The surface that this antibody Fv covers on the DUF3558 domain-containing protein from Lentzea spans a partly hydrophobic strand face, neighbouring loops with acidic side chains, and the edge of a helix.

Target: MSHTSRMYTRLGAVALLFALTACSTPAPPPVPAPAPKLRDLATVDACTLLAEPDFATPFTKAPEPLNEPLSCRWTIEAQSVWMSIENESLEQAKLRVRDGSELTVESRKAWWGVTNDRSSVPQTSLGVVVTELAADRVLVMTAERTPPRYDIGMVARTRSVAVVQRLFS

Starting binder: VH: QVQLKESGPGILQPSQTLSLTCSFSGFSLSSAVIVSSWIRQPSGKGLEWLAHIKFLDRILYNPSLKSRLKISKDTSNNQVFLKITSVDTADTATYYCVQNGGKYWGQGTSVTVSS VL: DIVLTQSPGSLAVSLGQRATISCRASESYYNGIKLAIHWYQQKPGQPPKLLIYRNSKRASGIPDRFSGSGSRTDFTLTINPVEADDVATYYCQQSSGSSRTFGAGTKLEIK

All structures and outcomes here are computed predictions, and none has been measured. Binder residues carry H: (heavy chain) or L: (light chain), while target residues have no prefix. Numbering is sequential along each chain and follows no antibody scheme. Each mutant is made from, and compared with, the best design so far, called the template.

## Mutant 1

H:S31N replaces a CDR-H1 serine that hydrogen-bonds to Glu144. Carrying this change, the binder is predicted to bind like the template, which is kept. The asparagine only grazes Asp117, Thr124 and Glu144, so the hydrogen bond seems dispensable or offset by new packing elsewhere.

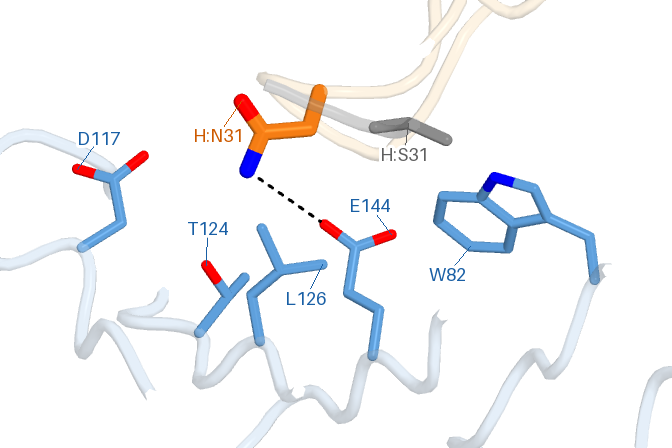
H:S31N near Asp117, Thr124 and Glu144, with the old side chain gray, the new one orange and target residues blue. Throughout, dashed lines are the polar contacts of just the one model drawn; a bond that most other predictions lack is treated as absent in the text.

## Mutant 2

H:Val33 rests against Leu66, Arg73 and Trp82, and L:Asn31 has a backbone hydrogen bond with Arg137. If we introduce H:V33R/L:N31D, we see looser predicted binding. Both new residues form salt bridges, H:Arg33 with Glu144 and L:Asp31 with Arg137. However, the valine's contacts vanish and H:Phe55 leaves Val128 and Val140, losses that may outweigh the charge pairs.

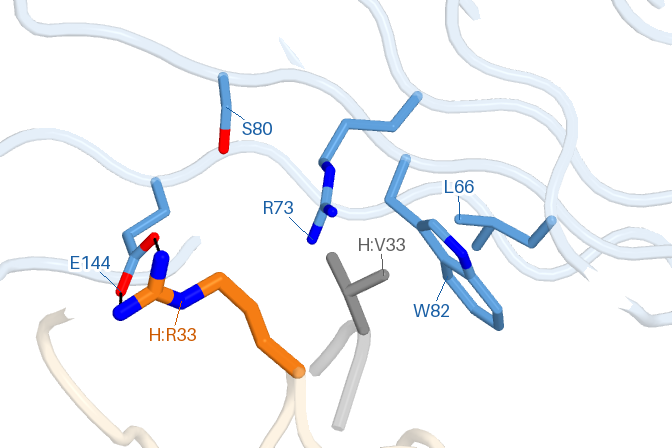
H:V33R with Leu66, Arg73, Trp82 and Glu144.

## Mutant 3

The change H:L56D removes a CDR-H2 leucine that meets Arg96 through packing and a backbone hydrogen bond. The predicted outcome is a steep decline in binding, with no reliable pose. Aspartate might seem a natural partner for arginine, but this site probably needs nonpolar contact.

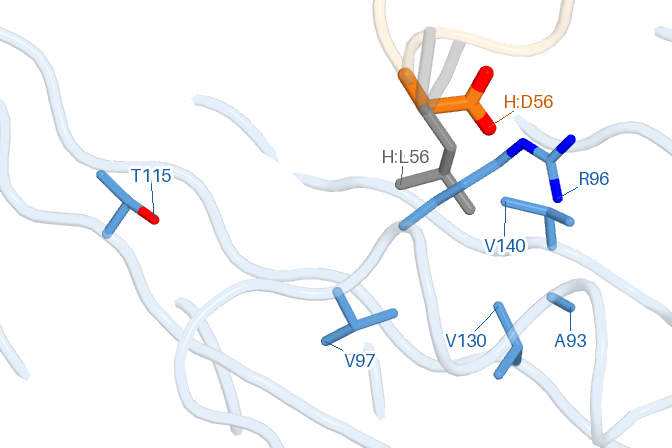
H:L56D with Ala93, Arg96, Val97 and Val140.

## Mutant 4

H:S31D/H:V33I alters both the serine bonded to Glu144 and the valine beside Trp82. Afterward, the binder is expected to hold the target far more loosely than the template does. Its placement is uncertain. Repulsion between aspartate and Glu144 is plausible, but neither change is isolated.

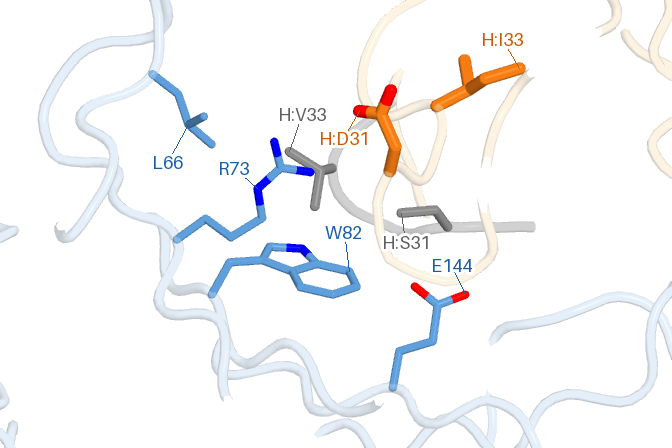
H:S31D/H:V33I laid onto the template's pose, with Arg73, Trp82 and Glu144.

## Mutant 5

L:Y53F/L:S96R changes a framework tyrosine lying against Pro65 and a CDR-L3 serine that brushes Pro69. Per the model, binding moves sharply downward. Without a dependable structure, we cannot separate the lost hydroxyl from the added bulk and charge.

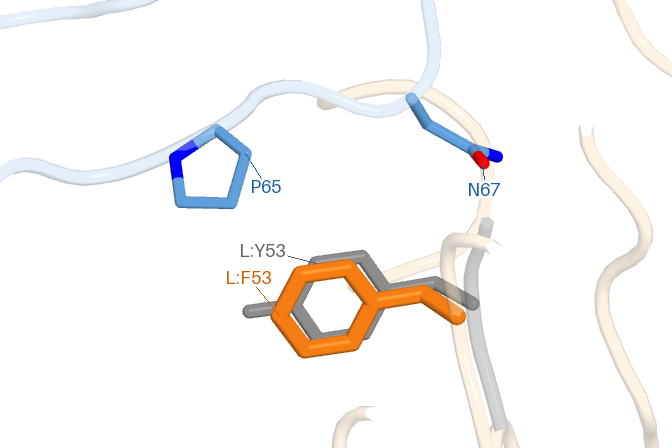
L:Y53F with Pro65 and Asn67.

## Mutant 6

H:V33L lengthens the side chain that touches Leu66, Arg73 and Trp82. This mutant roughly ties with the template on predicted affinity and is not adopted. The leucine makes no lasting target contact, which suggests that the valine's packing is not essential.

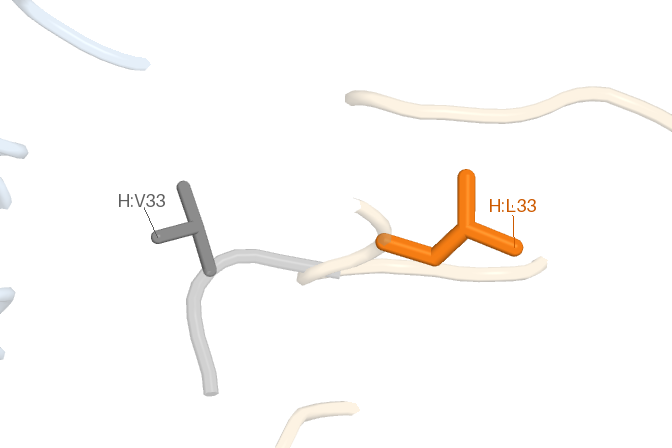
H:V33L, with the old binder laid onto the new pose.

## Mutant 7

H:L56W enlarges the leucine beside Arg96. Carrying it, the binder is predicted to bind far worse than the template, and no clear arrangement emerges. Since aspartate also fares badly, the site probably favors a nonpolar side chain of moderate size.

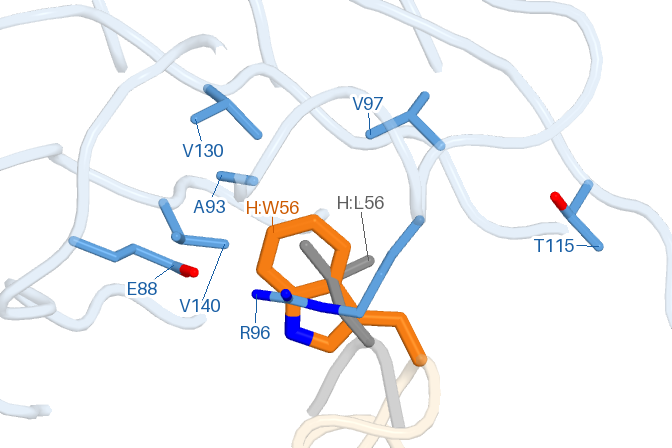
H:L56W with Ala93, Arg96, Val97 and Val140.

## Mutant 8

H:Ser30 skims Leu126 and Glu144, while L:Ile33 sits against Pro69 and Leu70. If we introduce H:S30Y/L:I33Y, we see much looser modelled binding. The complex is poorly defined; either aromatic ring could crowd its surroundings.

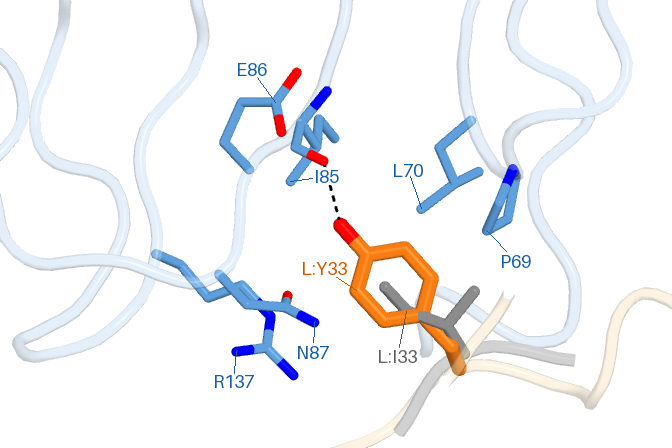
L:I33Y with Pro69, Leu70 and Arg137.

## Mutant 9

H:V33R now comes alone, replacing the valine against Leu66, Arg73 and Trp82. The computed outcome is a large decline in binding, without a trustworthy pose. Leucine is tolerated here, so arginine's charge or length is the likely problem. The milder decline of mutant 2 suggests that L:N31D partly compensates there.

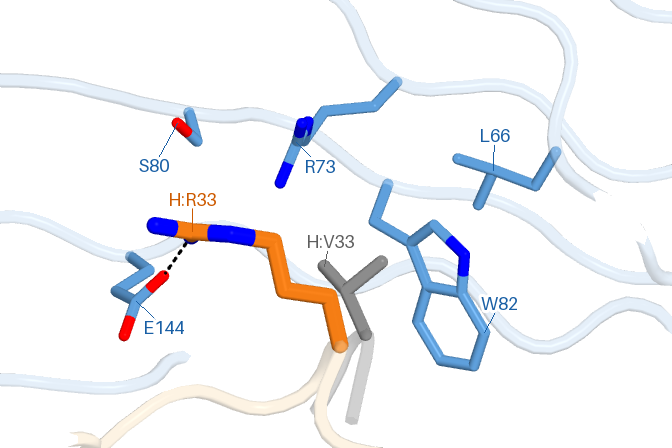
H:V33R with Leu66, Arg73, Trp82 and Glu144.

## Mutant 10

L:Tyr29, in CDR-L1, has no persistent target contact. After L:Y29V, the binder is predicted to hold on far more loosely, and it cannot be placed with confidence. Contacts do not explain this; the tyrosine may support its own loop.

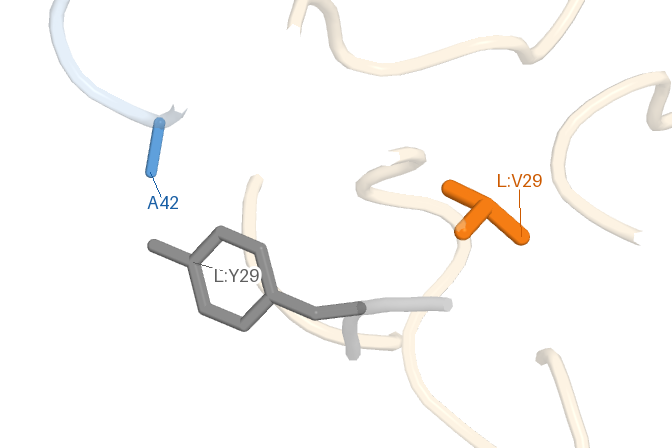
L:Y29V laid onto the template's pose, with Ala42.

## Mutant 11

H:F55Y adds a hydroxyl to the ring covering Val128, Val140 and Thr142. Per the model, binding moves downward. The tyrosine hydrogen-bonds to Ser84 and Glu86 but keeps only Val140 among its packing partners. The new bonds may not repay the lost packing and the cost of stripping water from polar groups.

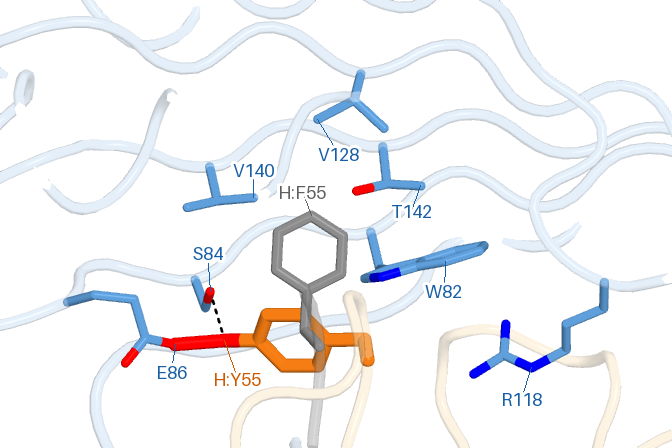
H:F55Y with Ser84, Glu86, Val128, Val140 and Thr142.

## Mutant 12

L:R54W/L:R100H replaces two arginines. L:Arg54 touches Pro65 and hydrogen-bonds to the backbone of Leu66 and Glu68, while L:Arg100 forms a salt bridge with Glu68. Against the template, this mutant loses heavily on predicted affinity and has no settled pose. Neither replacement is likely to reproduce arginine's reach and charge, though their separate effects are unknown.

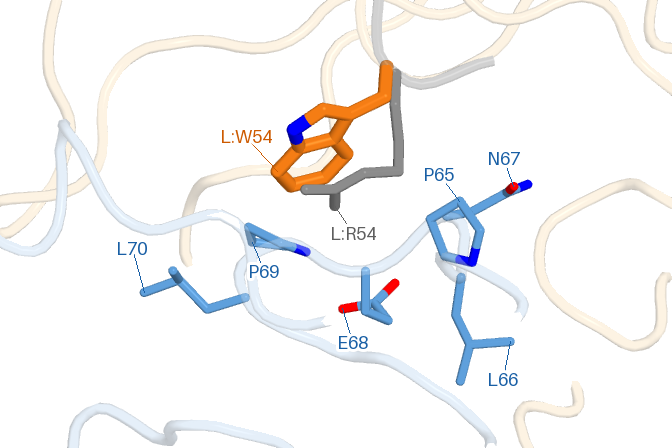
L:R54W laid onto the template's pose, with Pro65, Leu66 and Glu68.

## Mutant 13

H:V33P/L:L35I changes the valine against Leu66, Arg73 and Trp82, along with a CDR-L1 leucine lacking stable target contact. Carrying both, the binder is predicted to bind better and becomes the template. Neither new residue steadily touches the target. Instead the pose shifts, bringing H:Leu29 against Ala78, Gln79 and Glu144 as H:Phe55 leaves Val128 and Thr142. Proline's restricted backbone may reshape CDR-H1, but the gain cannot be assigned to either change alone.

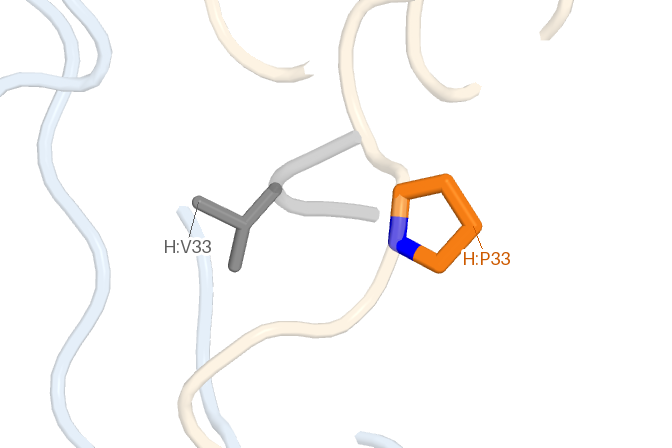
H:V33P, with the old binder laid onto the new pose.

## Mutant 14

H:Lys54, in CDR-H2, forms salt bridges with Glu68 and Glu86. If we introduce H:K54R, we see tighter predicted binding, and the change is carried forward. Arginine keeps both bridges and also lies against Glu86, while H:Phe55 trades Val140 for Leu66, Glu68 and Ser71. The broad guanidinium group probably spans the two carboxylates better than lysine's amine.

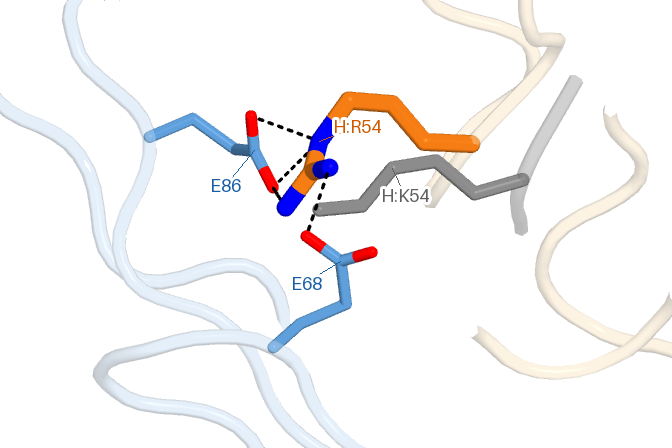
H:K54R with Glu68 and Glu86.

## Mutant 15

The change L:N31D replaces an asparagine that now touches Asn87 besides its backbone hydrogen bond with Arg137. The predicted outcome is improved binding, making this the template. Aspartate retains the backbone bond, hydrogen-bonds to Asn87 and adds a salt bridge with Arg137, apparently outweighing repulsion from nearby Asp136. Elsewhere, hydrogen bonds appear from H:Ser30 to Lys61 and from H:Arg58 to Asn87.

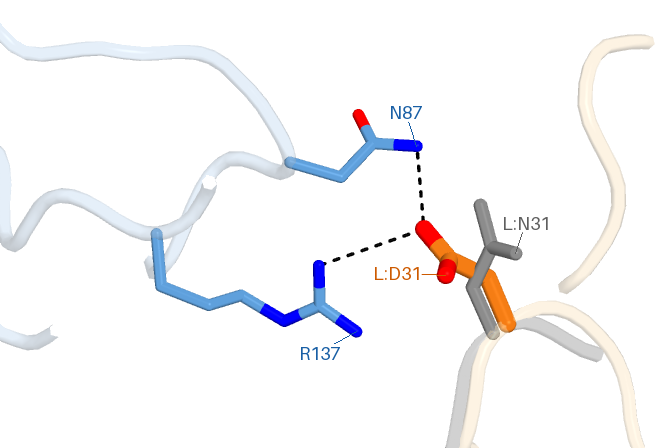
L:N31D with Asn87 and Arg137.

## Mutant 16

H:Asp57 lightly touches Arg96, and L:Gly32 just reaches Asp40, Leu41 and Ala42. After H:D57Y/L:G32Q, the binder is expected to hold on far more loosely than the template does. No convincing pose emerges, and such faint contacts do not explain the loss. Either original residue may help its loop turn.

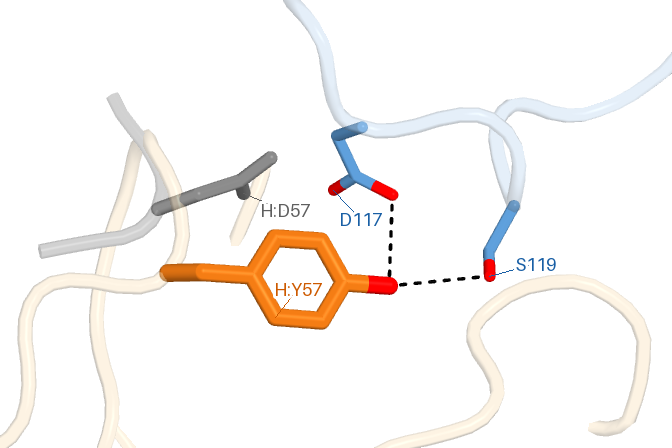
H:D57Y with Asp117 and Ser119.

## What the predictions favor

The best design carries H:V33P/H:K54R/L:N31D/L:L35I. It has a confidently modelled interface and is predicted to bind far better than the starting binder.

Final binder: VH: QVQLKESGPGILQPSQTLSLTCSFSGFSLSSAPIVSSWIRQPSGKGLEWLAHIRFLDRILYNPSLKSRLKISKDTSNNQVFLKITSVDTADTATYYCVQNGGKYWGQGTSVTVSS VL: DIVLTQSPGSLAVSLGQRATISCRASESYYDGIKIAIHWYQQKPGQPPKLLIYRNSKRASGIPDRFSGSGSRTDFTLTINPVEADDVATYYCQQSSGSSRTFGAGTKLEIK

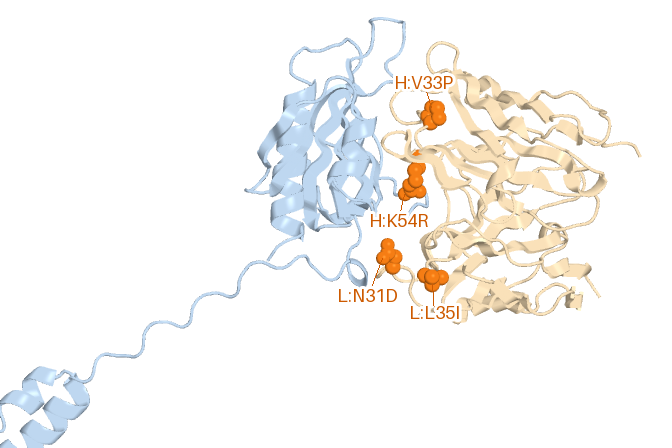
The final complex, with the target pale blue, the binder pale orange and the changed side chains as orange spheres.

The predictions favor well-placed complementary charges. Arginine is preferred at H:54, between Glu68 and Glu86, which also pair with L:Arg100 and H:Arg58 respectively. Aspartate is preferred at L:31, facing Arg137.

Around these charges, the models favor nonpolar packing: phenylalanine at H:55 against Leu66 and Trp82, and a medium-sized aliphatic residue at H:56 against Ala93, Arg96, Val97 and Val140. H:Leu29 and H:Ile34 extend the packing, although neither is varied here. The target loop from Pro65 to Leu70 is held by L:Ile33, L:Tyr53 and L:Arg54, with further hydrogen bonds to Asn67 from L:His38, L:Ser95 and H:Gly101.

The predictions argue against arginine at H:33, a hydroxyl on H:Phe55, acid or great bulk at H:56, and replacing L:Arg54 and L:Arg100 together. They also counsel care with loop residues such as L:Tyr29, which can matter without steadily touching the target.